Designing a nanobody against a CFEM domain-containing protein

A largely helical protein surface poses a chemical problem. Most of its backbone hydrogen bonds are already satisfied, so a binder must work mainly with side chains, covering greasy ones without stranding the charged ones among them. The target here was such a protein, a CFEM domain-containing protein from Hypocreomycetidae, and the binder was a 122-residue nanobody. All structures and outcomes were computed rather than measured, so every statement about binding is a prediction.

Target sequence: MHLTAAIVAFCAIAVSAQDLGGLPECAKPCFIDNFPKSGCSNPNDYSCLCQSKNYIEAVTGCVVQKCQGTDLLDARQWAAEKCKAAGHPI

Starting nanobody: QVQLQESGGGLVQAGGSLRLSCAASGTISRILKSGWYRQAPGKERELVASIDSGDNIKYADSVKGRFTISRDNAKNTVYLQMNSLKPEDTAVYYCAVVVRPPGSGFWFDEYWGQGTQVTVSS

Co-folded model of the target and the binder:
């Protein structure tokens, strides 16, 4: 008589996993946790992210604090390549 | 375009003290972090101490309580006061700074000094 809809709680609040493959582990939280400061709607929209000065500043400070040695250089290169590929070289 | 000049290394007996200095010069827009690293023969380079622009300081466990990092922003200079030195502290000590590049760059670059030898004899 009555279909009990399984309430799949839609935590569908579009938490798209940010694609951070190749980024050193020390830097990953910096990109993820600071995404709300970007003003962008899509965490994989590097055209938007690479133009957000607030995001870049927050990520830079975080990465410099949390990473050292070759991980710092690798994070810098990773971000530079992403932003260059998006048409907004940093 | 940033040059680092280390000084203050040398030979010292165990229990002694040395003070290392690292002066940065050239085209510097903003230093985000300064640090001292060391490399003993046959070992990987390791962090000794760092200080960032927000005054967050880190030390290697092996030097806590004996070494003190400080900086003078007006001189773009970072210091490492090394007290109670041990033979295990023998290494080449390197200064490194992380800077925001001038001009169109707005990420960061890292520069390294040439290194200064510290030798602690027993």
């Amino acid at each position: 008589m009555h279909l009990t809809a399984a309430i799949v709680a839609f935590c569908a609040i579009a938490v798209s996993a940010q694609d951070l493959g190749g980024l050193p582990e020390c830097a990953k939280p910096c990109f993820i946790d600071n995404f709300p400061k970007s003003g962008c709607s899509n965490p994989n929209d590097y055209s938007c992210l690479c133009q957000s000065k607030n995001y870049i500043e927050a990520v830079t400070g975080c990465v410099v604090q949390k990473c050292q040695g070759t991980d710092l250089l690798d994070a810098r290169q990773w971000a530079a390549e992403k932003c260059k590929a998006a048409g907004h070289p940093i | 375009q940033v040059q680092l000049q280390e000084s203050g290394g040398g030979l010292v007996q165990a229990g002694g003290s040395l003070r290392l200095s690292c002066a940065a010069s050239g085209t510097i827009s903003r230093i985000l972090k300064s640090g001292w690293y060391r490399q003993a023969p046959g070992k990987e380079r390791e962090l000794v101490a760092s200080i960032d622009s927000g005054d967050n300081i880190k030390y290697a466990d092996s030097v806590k309580g004996r070494f003190t990092i400080s900086r003078d922003n007006a001189k773009n200079t970072v210091y490492l006061q090394m007290n109670s030195l041990k033979p295990e502290d023998t290494a080449v000590y390197y200064c490194a700074v992380v800077v925001r590049p001038p001009g169109s760059g707005f990420w960061f670059d890292e520069y390294w000094g040439q290194g200064t030898q510290v030798t602690v004899s027993s």

Residues are numbered sequentially along each chain, not by an antibody numbering scheme. In the starting model, the binder's CDR3 loop laid Phe106, Trp107 and Phe108 against the target, while Leu32 and Lys33 of CDR1 met the target's Val64. Each variant was made from the best design so far, called the incumbent, and compared with it.

Variant 1. After Lys33Leu + Phe106Leu, predicted binding to the target was reduced, and the starting design remained the incumbent. The binder's Lys33 had packed on the target's Val64 and hydrogen-bonded to the backbone of Val64 and Cys67, while Phe106 in CDR3 had rested on the target's Ile90. Leucine has no side-chain hydrogen-bond donor to replace lysine's, and it offers less surface than phenylalanine. Either change could have mattered, but the variant could not be placed confidently on the target, and the two effects could not be separated.

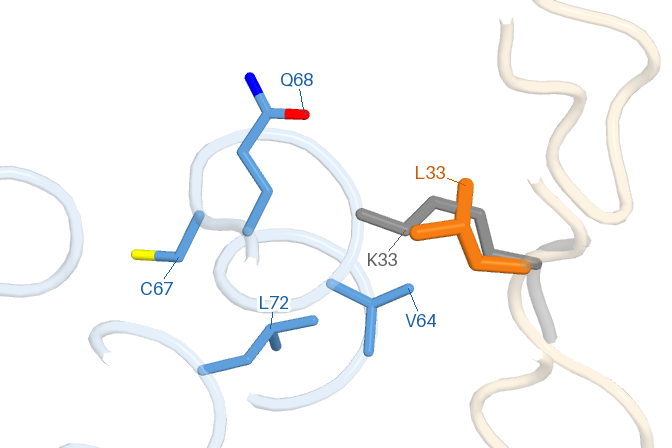
Lys33Leu near the target's Val64, Cys67, Gln68 and Leu72, with the variant laid onto the earlier pose; the old side chain is gray, the new one orange and target residues blue. Only one of the repeated predictions is pictured each time, with dashes for its possible hydrogen bonds; the description keeps to bonds found in a majority of the models.

Variant 2. Arg30Gln roughly matched the incumbent in predicted binding and was not kept. The binder's Arg30, in CDR1, had only grazed the target's Glu57, and glutamine made no lasting contact. A positive charge near a carboxylate can look useful, but in this pose it apparently contributed little.

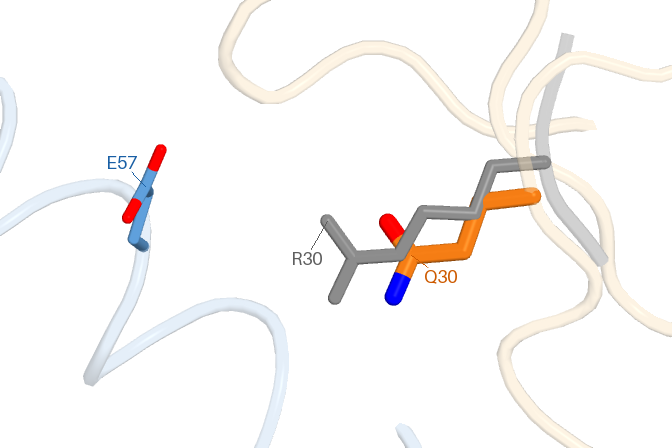
Arg30Gln beside the target's Glu57.

Variant 3. Given Asp109Trp + Glu110Ser, the model expected diminished binding, and the pair was dropped. In the binder's CDR3, Asp109 had lain just within reach of the target's Arg76, and Glu110 had packed on the target's Leu73. The swaps removed two negative charges near that arginine, added a bulky ring and shortened the side chain covering the leucine. No reliable pose emerged to show which of these was responsible.

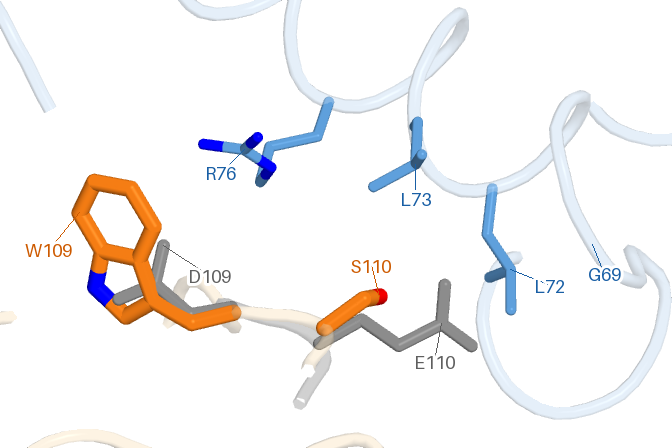
Asp109Trp + Glu110Ser near the target's Gly69, Leu72, Leu73 and Arg76.

Variant 4. With Val98Pro, the modelled complex seemed more loosely bound, so the incumbent stayed. The binder's Val98, at the base of CDR3, had packed on the target's Val64, and the variant's position on the target was uncertain. Proline is also nonpolar, but it lacks a backbone NH and restricts the chain's angles. It may therefore have disturbed the strand from which the loop emerges.

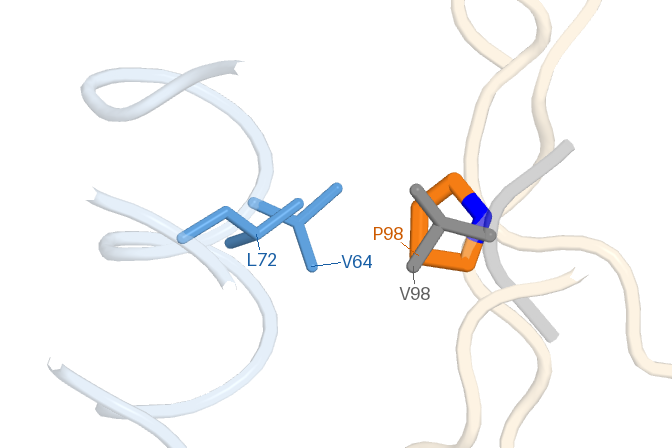
Val98Pro near the target's Val64 and Leu72.

Variant 5. Swapping in Trp107Phe gave a binder predicted to bind about as well as the incumbent, and tryptophan was retained. The binder's Trp107 had lain among the target's Phe31, Ile56, Val59, Thr60, Arg76, Ala79 and Ile90. Phenylalanine lost touch with Phe31 and Ile90 but kept the rest. This suggested that a single aromatic ring could fill the important part of this mostly hydrophobic patch.

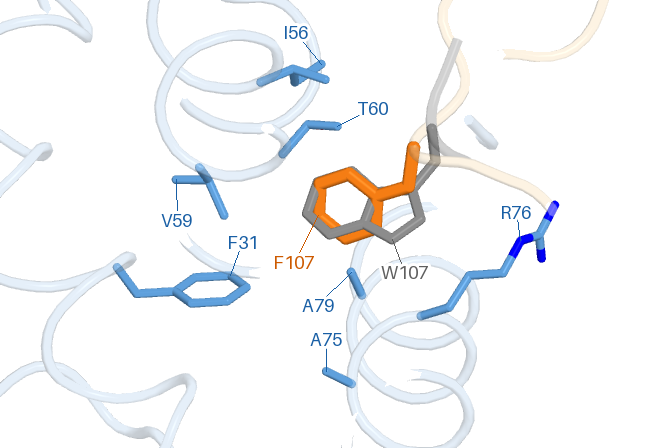
Trp107Phe among the target's Phe31, Ile56, Val59, Thr60, Ala75, Arg76 and Ala79.

Variant 6. With the incumbent as the baseline, Asn56His + Phe108Trp raised predicted affinity greatly, and this variant became the incumbent. The binder's Phe108 had packed on the target's Thr60, Val64, Leu72 and Arg76, with a backbone hydrogen bond to Arg76. Tryptophan kept that bond, traded Val64 for Val63 and Ala75, and hydrogen-bonded to the backbone of the target's Leu72, which phenylalanine's ring cannot do. Nearby, the binder's Trp107 exchanged its packing on the target's Thr60 and Arg76 for a backbone hydrogen bond to Thr60. The binder's Glu110 and Trp112 reached the target's Leu72 and Gly69, respectively. In CDR2, Asn56 had scarcely met the target's Gln65, and histidine found no steady partner. The contacts pointed to Trp108 as the likelier cause, although neither swap was tested alone.

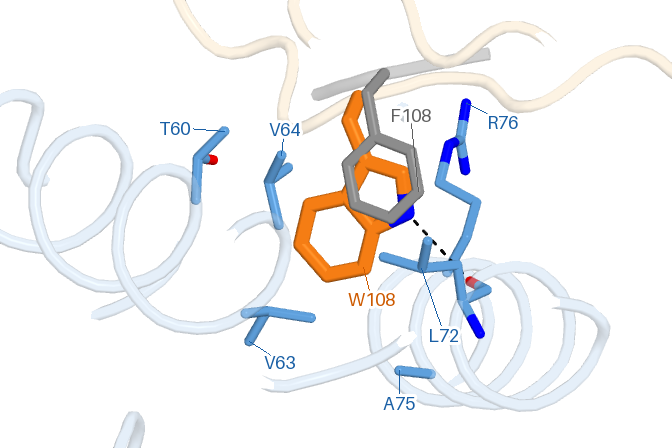
Phe108Trp among the target's Thr60, Val63, Val64, Leu72, Ala75 and Arg76.

Variant 7. After Phe106Pro, predicted binding improved, and the swap was carried forward. Proline kept the old contact with the target's Ile90 and added packing on the target's Arg76. Elsewhere, the binder's Arg30 and Arg100 formed salt bridges with the target's Glu57. The binder's Tyr37 let go of the target's Gly69, and Trp107 lost its hydrogen bond to the target's Thr60. The rigidity of proline may have held this part of CDR3 in a useful shape, in contrast to its apparent effect at the loop's base.

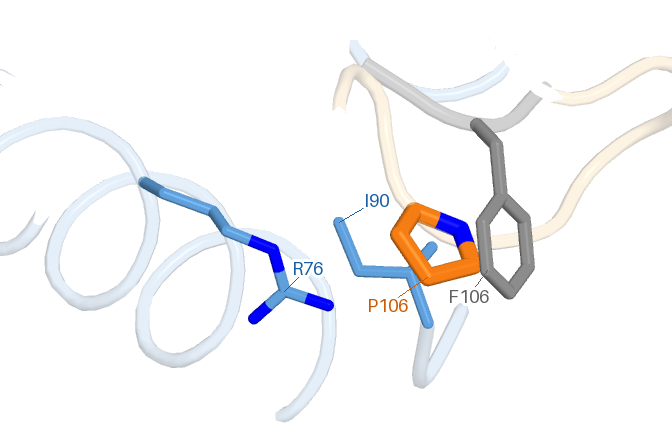
Phe106Pro beside the target's Arg76 and Ile90.

Variant 8. Arg30Leu underperformed the incumbent in predicted binding and was discarded. Leucine made no steady contact where the binder's Arg30 had paired with the target's Glu57, and the salt bridge from the binder's Arg100 to that glutamate vanished too. Glutamine had been tolerated here before these bridges formed, so the arginine's value probably depended on the pose, though leucine's greasier character may also have counted.

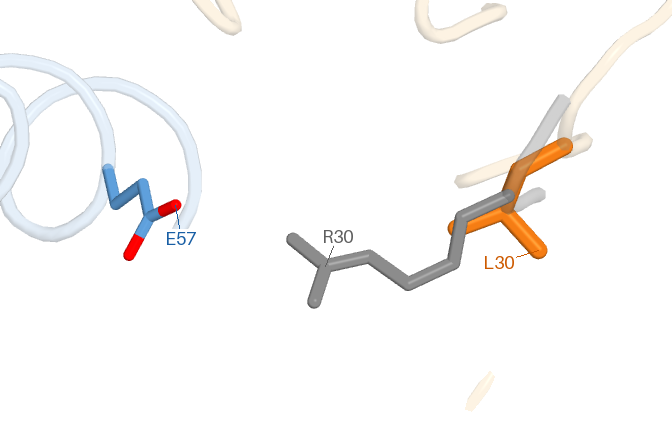
Arg30Leu beside the target's Glu57.

Variant 9. Given Leu32Ile + Arg100Lys, the model expected greatly diminished binding, and neither swap was kept. Isoleucine packed on the target's Val64, as leucine had. In CDR3, lysine preserved the charge of Arg100 but not its salt bridge, merely brushing the target's Ile56 and Glu57. The binder's Tyr37 regained the target's Gly69. Lysine lacks arginine's broad hydrogen-bonding head, which could explain the lost bridge, but a cost from isoleucine's different branching could not be excluded.

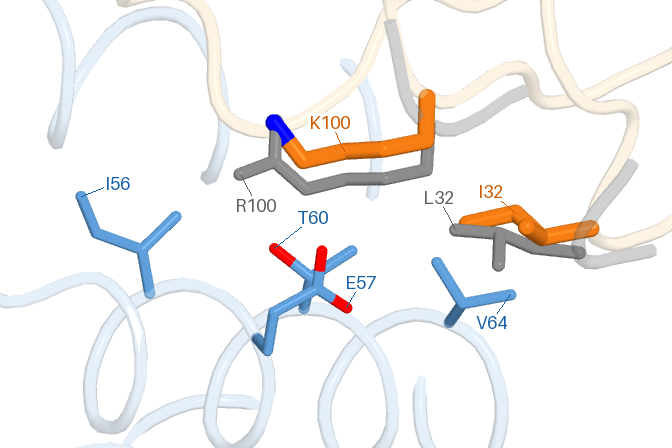
Leu32Ile + Arg100Lys near the target's Ile56, Glu57, Thr60 and Val64.

Variant 10. With Gly105Met, the modelled complex seemed much more tightly bound, and this variant took over as incumbent. Glycine, in CDR3, had hardly reached the target's Ile90, whereas methionine packed on the target's Gln51 and Lys53. Those residues have polar tips but hydrocarbon stems, against which a flexible nonpolar side chain can lie. The binder's Pro106 also met the target's Lys53, and Tyr37 recovered its packing and hydrogen bond at the target's Gly69. Meanwhile the binder's Val98 left the target's Val64, and Arg30 and Arg100 lost their bridges to the target's Glu57. The new packing and the adjustments around it apparently outweighed those losses.

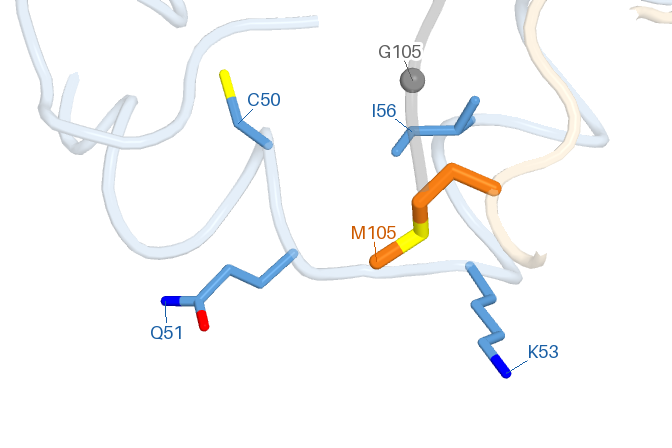
Gly105Met near the target's Cys50, Gln51, Lys53 and Ile56, with the old binder laid onto the new pose.

Variant 11. Swapping in Asp109Asn gave a much weaker predicted binder, and aspartate stayed. By this stage the binder's Asp109 formed a salt bridge with the target's Arg76. Asparagine managed only a hydrogen bond there, and the neighbouring Glu110 lost its packing on the target's Leu73. Because the two side chains are nearly the same size and shape, the result argued that the negative charge itself mattered.

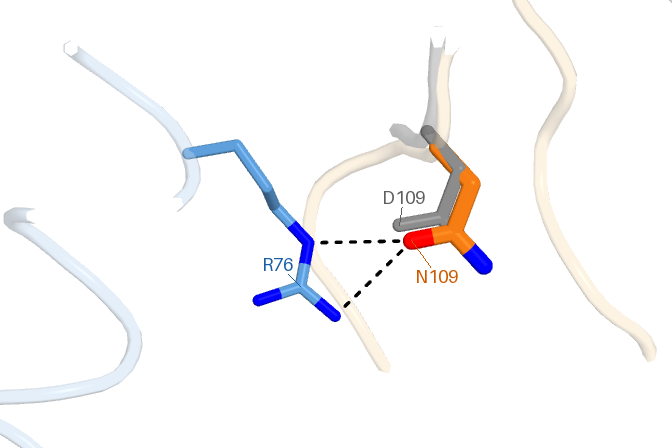
Asp109Asn beside the target's Arg76.

Variant 12. Against the incumbent, Trp108Val lowered predicted affinity sharply and was rejected. The binder's Trp108 had spanned the target's Thr60, Val63, Leu72, Ala75 and Arg76, and the valine variant had no convincing pose. Valine is hydrophobic, but it was probably too small to fill this space, and its side chain cannot donate a hydrogen bond to the backbone of the target's Leu72.

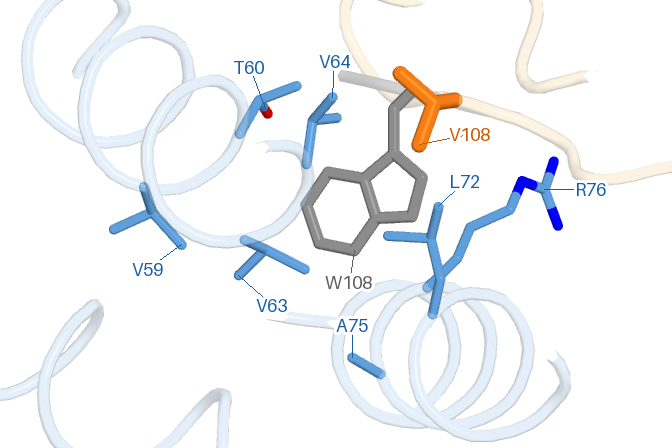
Trp108Val among the target's Val59, Thr60, Val63, Val64, Leu72, Ala75 and Arg76.

Variant 13. After Ser104Glu, predicted binding was essentially unchanged, and the swap was not adopted. The binder's Ser104, in CDR3, had made only glancing contact with the target's Lys53, while glutamate formed a salt bridge with it. Charged groups give up water and freedom of movement when they pair, and here those costs may have cancelled the attraction.

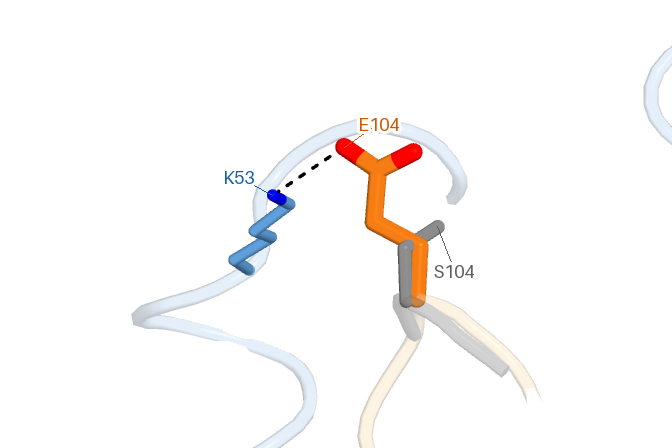
Ser104Glu beside the target's Lys53.

Variant 14. Lys33Phe + Trp107Val fell far below the incumbent in predicted binding and was set aside. Phenylalanine could not reproduce the hydrogen bonds from the binder's Lys33 to the backbone of the target's Val64 and Cys67. Valine offered much less surface to the target's Ile56, Ala79, Cys83 and Ile90, on which Trp107 had come to rest. The model could not settle on a trustworthy pose, and either swap or both might have been responsible.

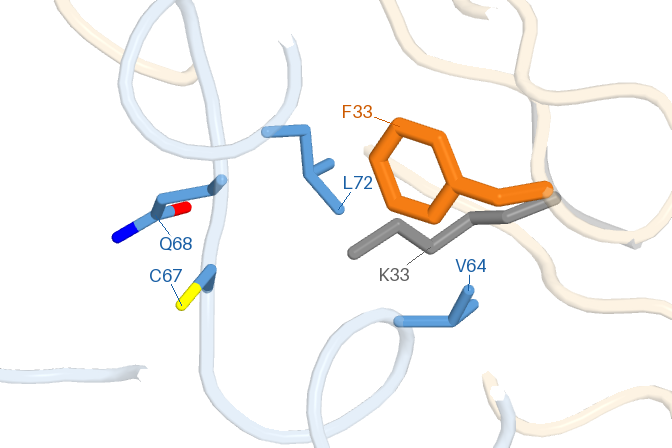
Lys33Phe near the target's Val64, Cys67, Gln68 and Leu72, with the variant laid onto the earlier pose.

Variant 15. Given Lys33Arg, the model expected far weaker binding, so lysine remained. Arginine kept the packing on the target's Val64 and the hydrogen bonds to the backbone of Val64 and Cys67, but the whole pose shifted. The binder's Tyr37 lost the target's Gly69, and Met105 lost the target's Gln51. In exchange, the binder's Val98, Arg100 and Trp107 engaged the target's Val64, Glu57 and Phe31, respectively. The local contacts did not explain the drop, but the larger arginine may have satisfied the same partners only by displacing the binder.

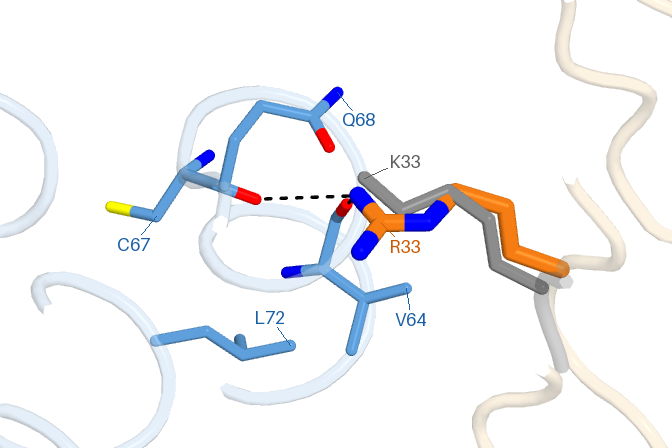
Lys33Arg near the target's Val64, Cys67, Gln68 and Leu72.

Variant 16. With Leu32Tyr + Lys58Phe, the modelled complex seemed about as tightly bound, and the incumbent was retained. Tyrosine kept leucine's contact with the target's Val64 and extended to Thr60, while the binder's Met105 picked up the target's Ile56. In CDR2, Lys58 had by then only skimmed the target's Gln65, and phenylalanine made no stable contact. Either both swaps mattered little or their effects offset each other.

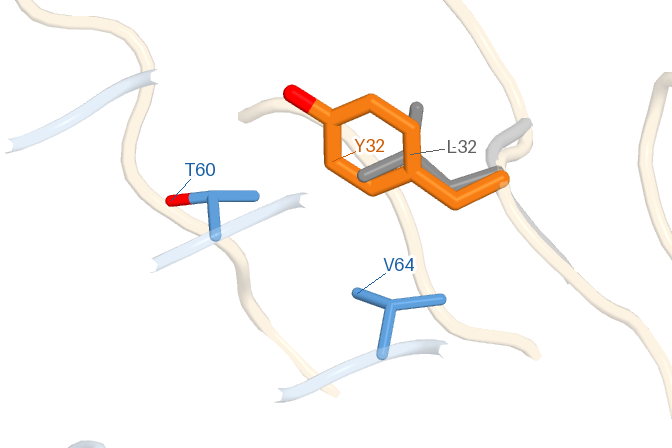
Leu32Tyr beside the target's Thr60 and Val64.

The best design overall was variant 10, which carried Asn56His + Gly105Met + Phe106Pro + Phe108Trp. Its interface was modelled with confidence, and its predicted binding was far better than that of the start.

Final nanobody: QVQLQESGGGLVQAGGSLRLSCAASGTISRILKSGWYRQAPGKERELVASIDSGDHIKYADSVKGRFTISRDNAKNTVYLQMNSLKPEDTAVYYCAVVVRPPGSMPWWDEYWGQGTQVTVSS

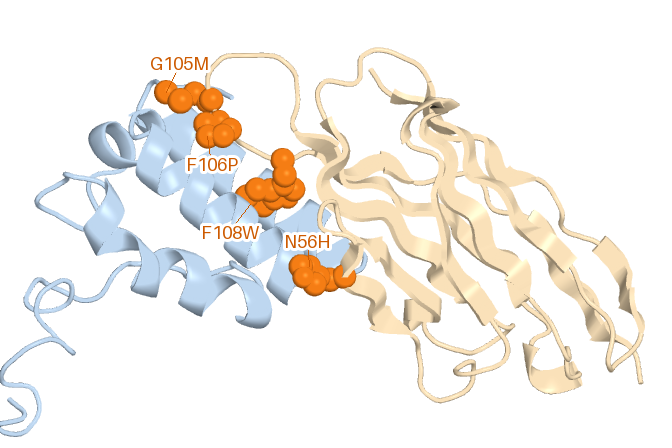
The whole final complex, with the target pale blue, the binder pale orange and the side chains that differ from the start shown as orange spheres.

The predictions favored a binder whose CDR3 covered the target's helices with well-fitted nonpolar side chains. At binder position 108 they favored tryptophan, packed between the target's Thr60, Val63, Leu72, Ala75 and Arg76 and hydrogen-bonded to the Leu72 backbone. Position 107 suited an aromatic ring against the target's Ile56 and Ala79, with phenylalanine as good as tryptophan in the starting design. Proline was preferred at 106, and methionine at 105 extended the interface to the target's Gln51 and Lys53. The binder's Tyr37, Leu47, Glu110 and Trp112 added contacts around the target's Gln68, Gly69, Leu72 and Leu73.

Among polar groups, the predictions favored a negative charge at binder position 109, facing the target's Arg76, and lysine at 33, reaching the backbone of the target's Val64 and Cys67. Other salt bridges were less dependable: those to the target's Glu57 seemed to help in one pose and were dispensable in the next, and one to the target's Lys53 brought no gain. The changes to avoid, on these predictions, were shrinking the binder's Trp108 to valine, neutralizing Asp109, putting proline at 98 and replacing Lys33, even with arginine.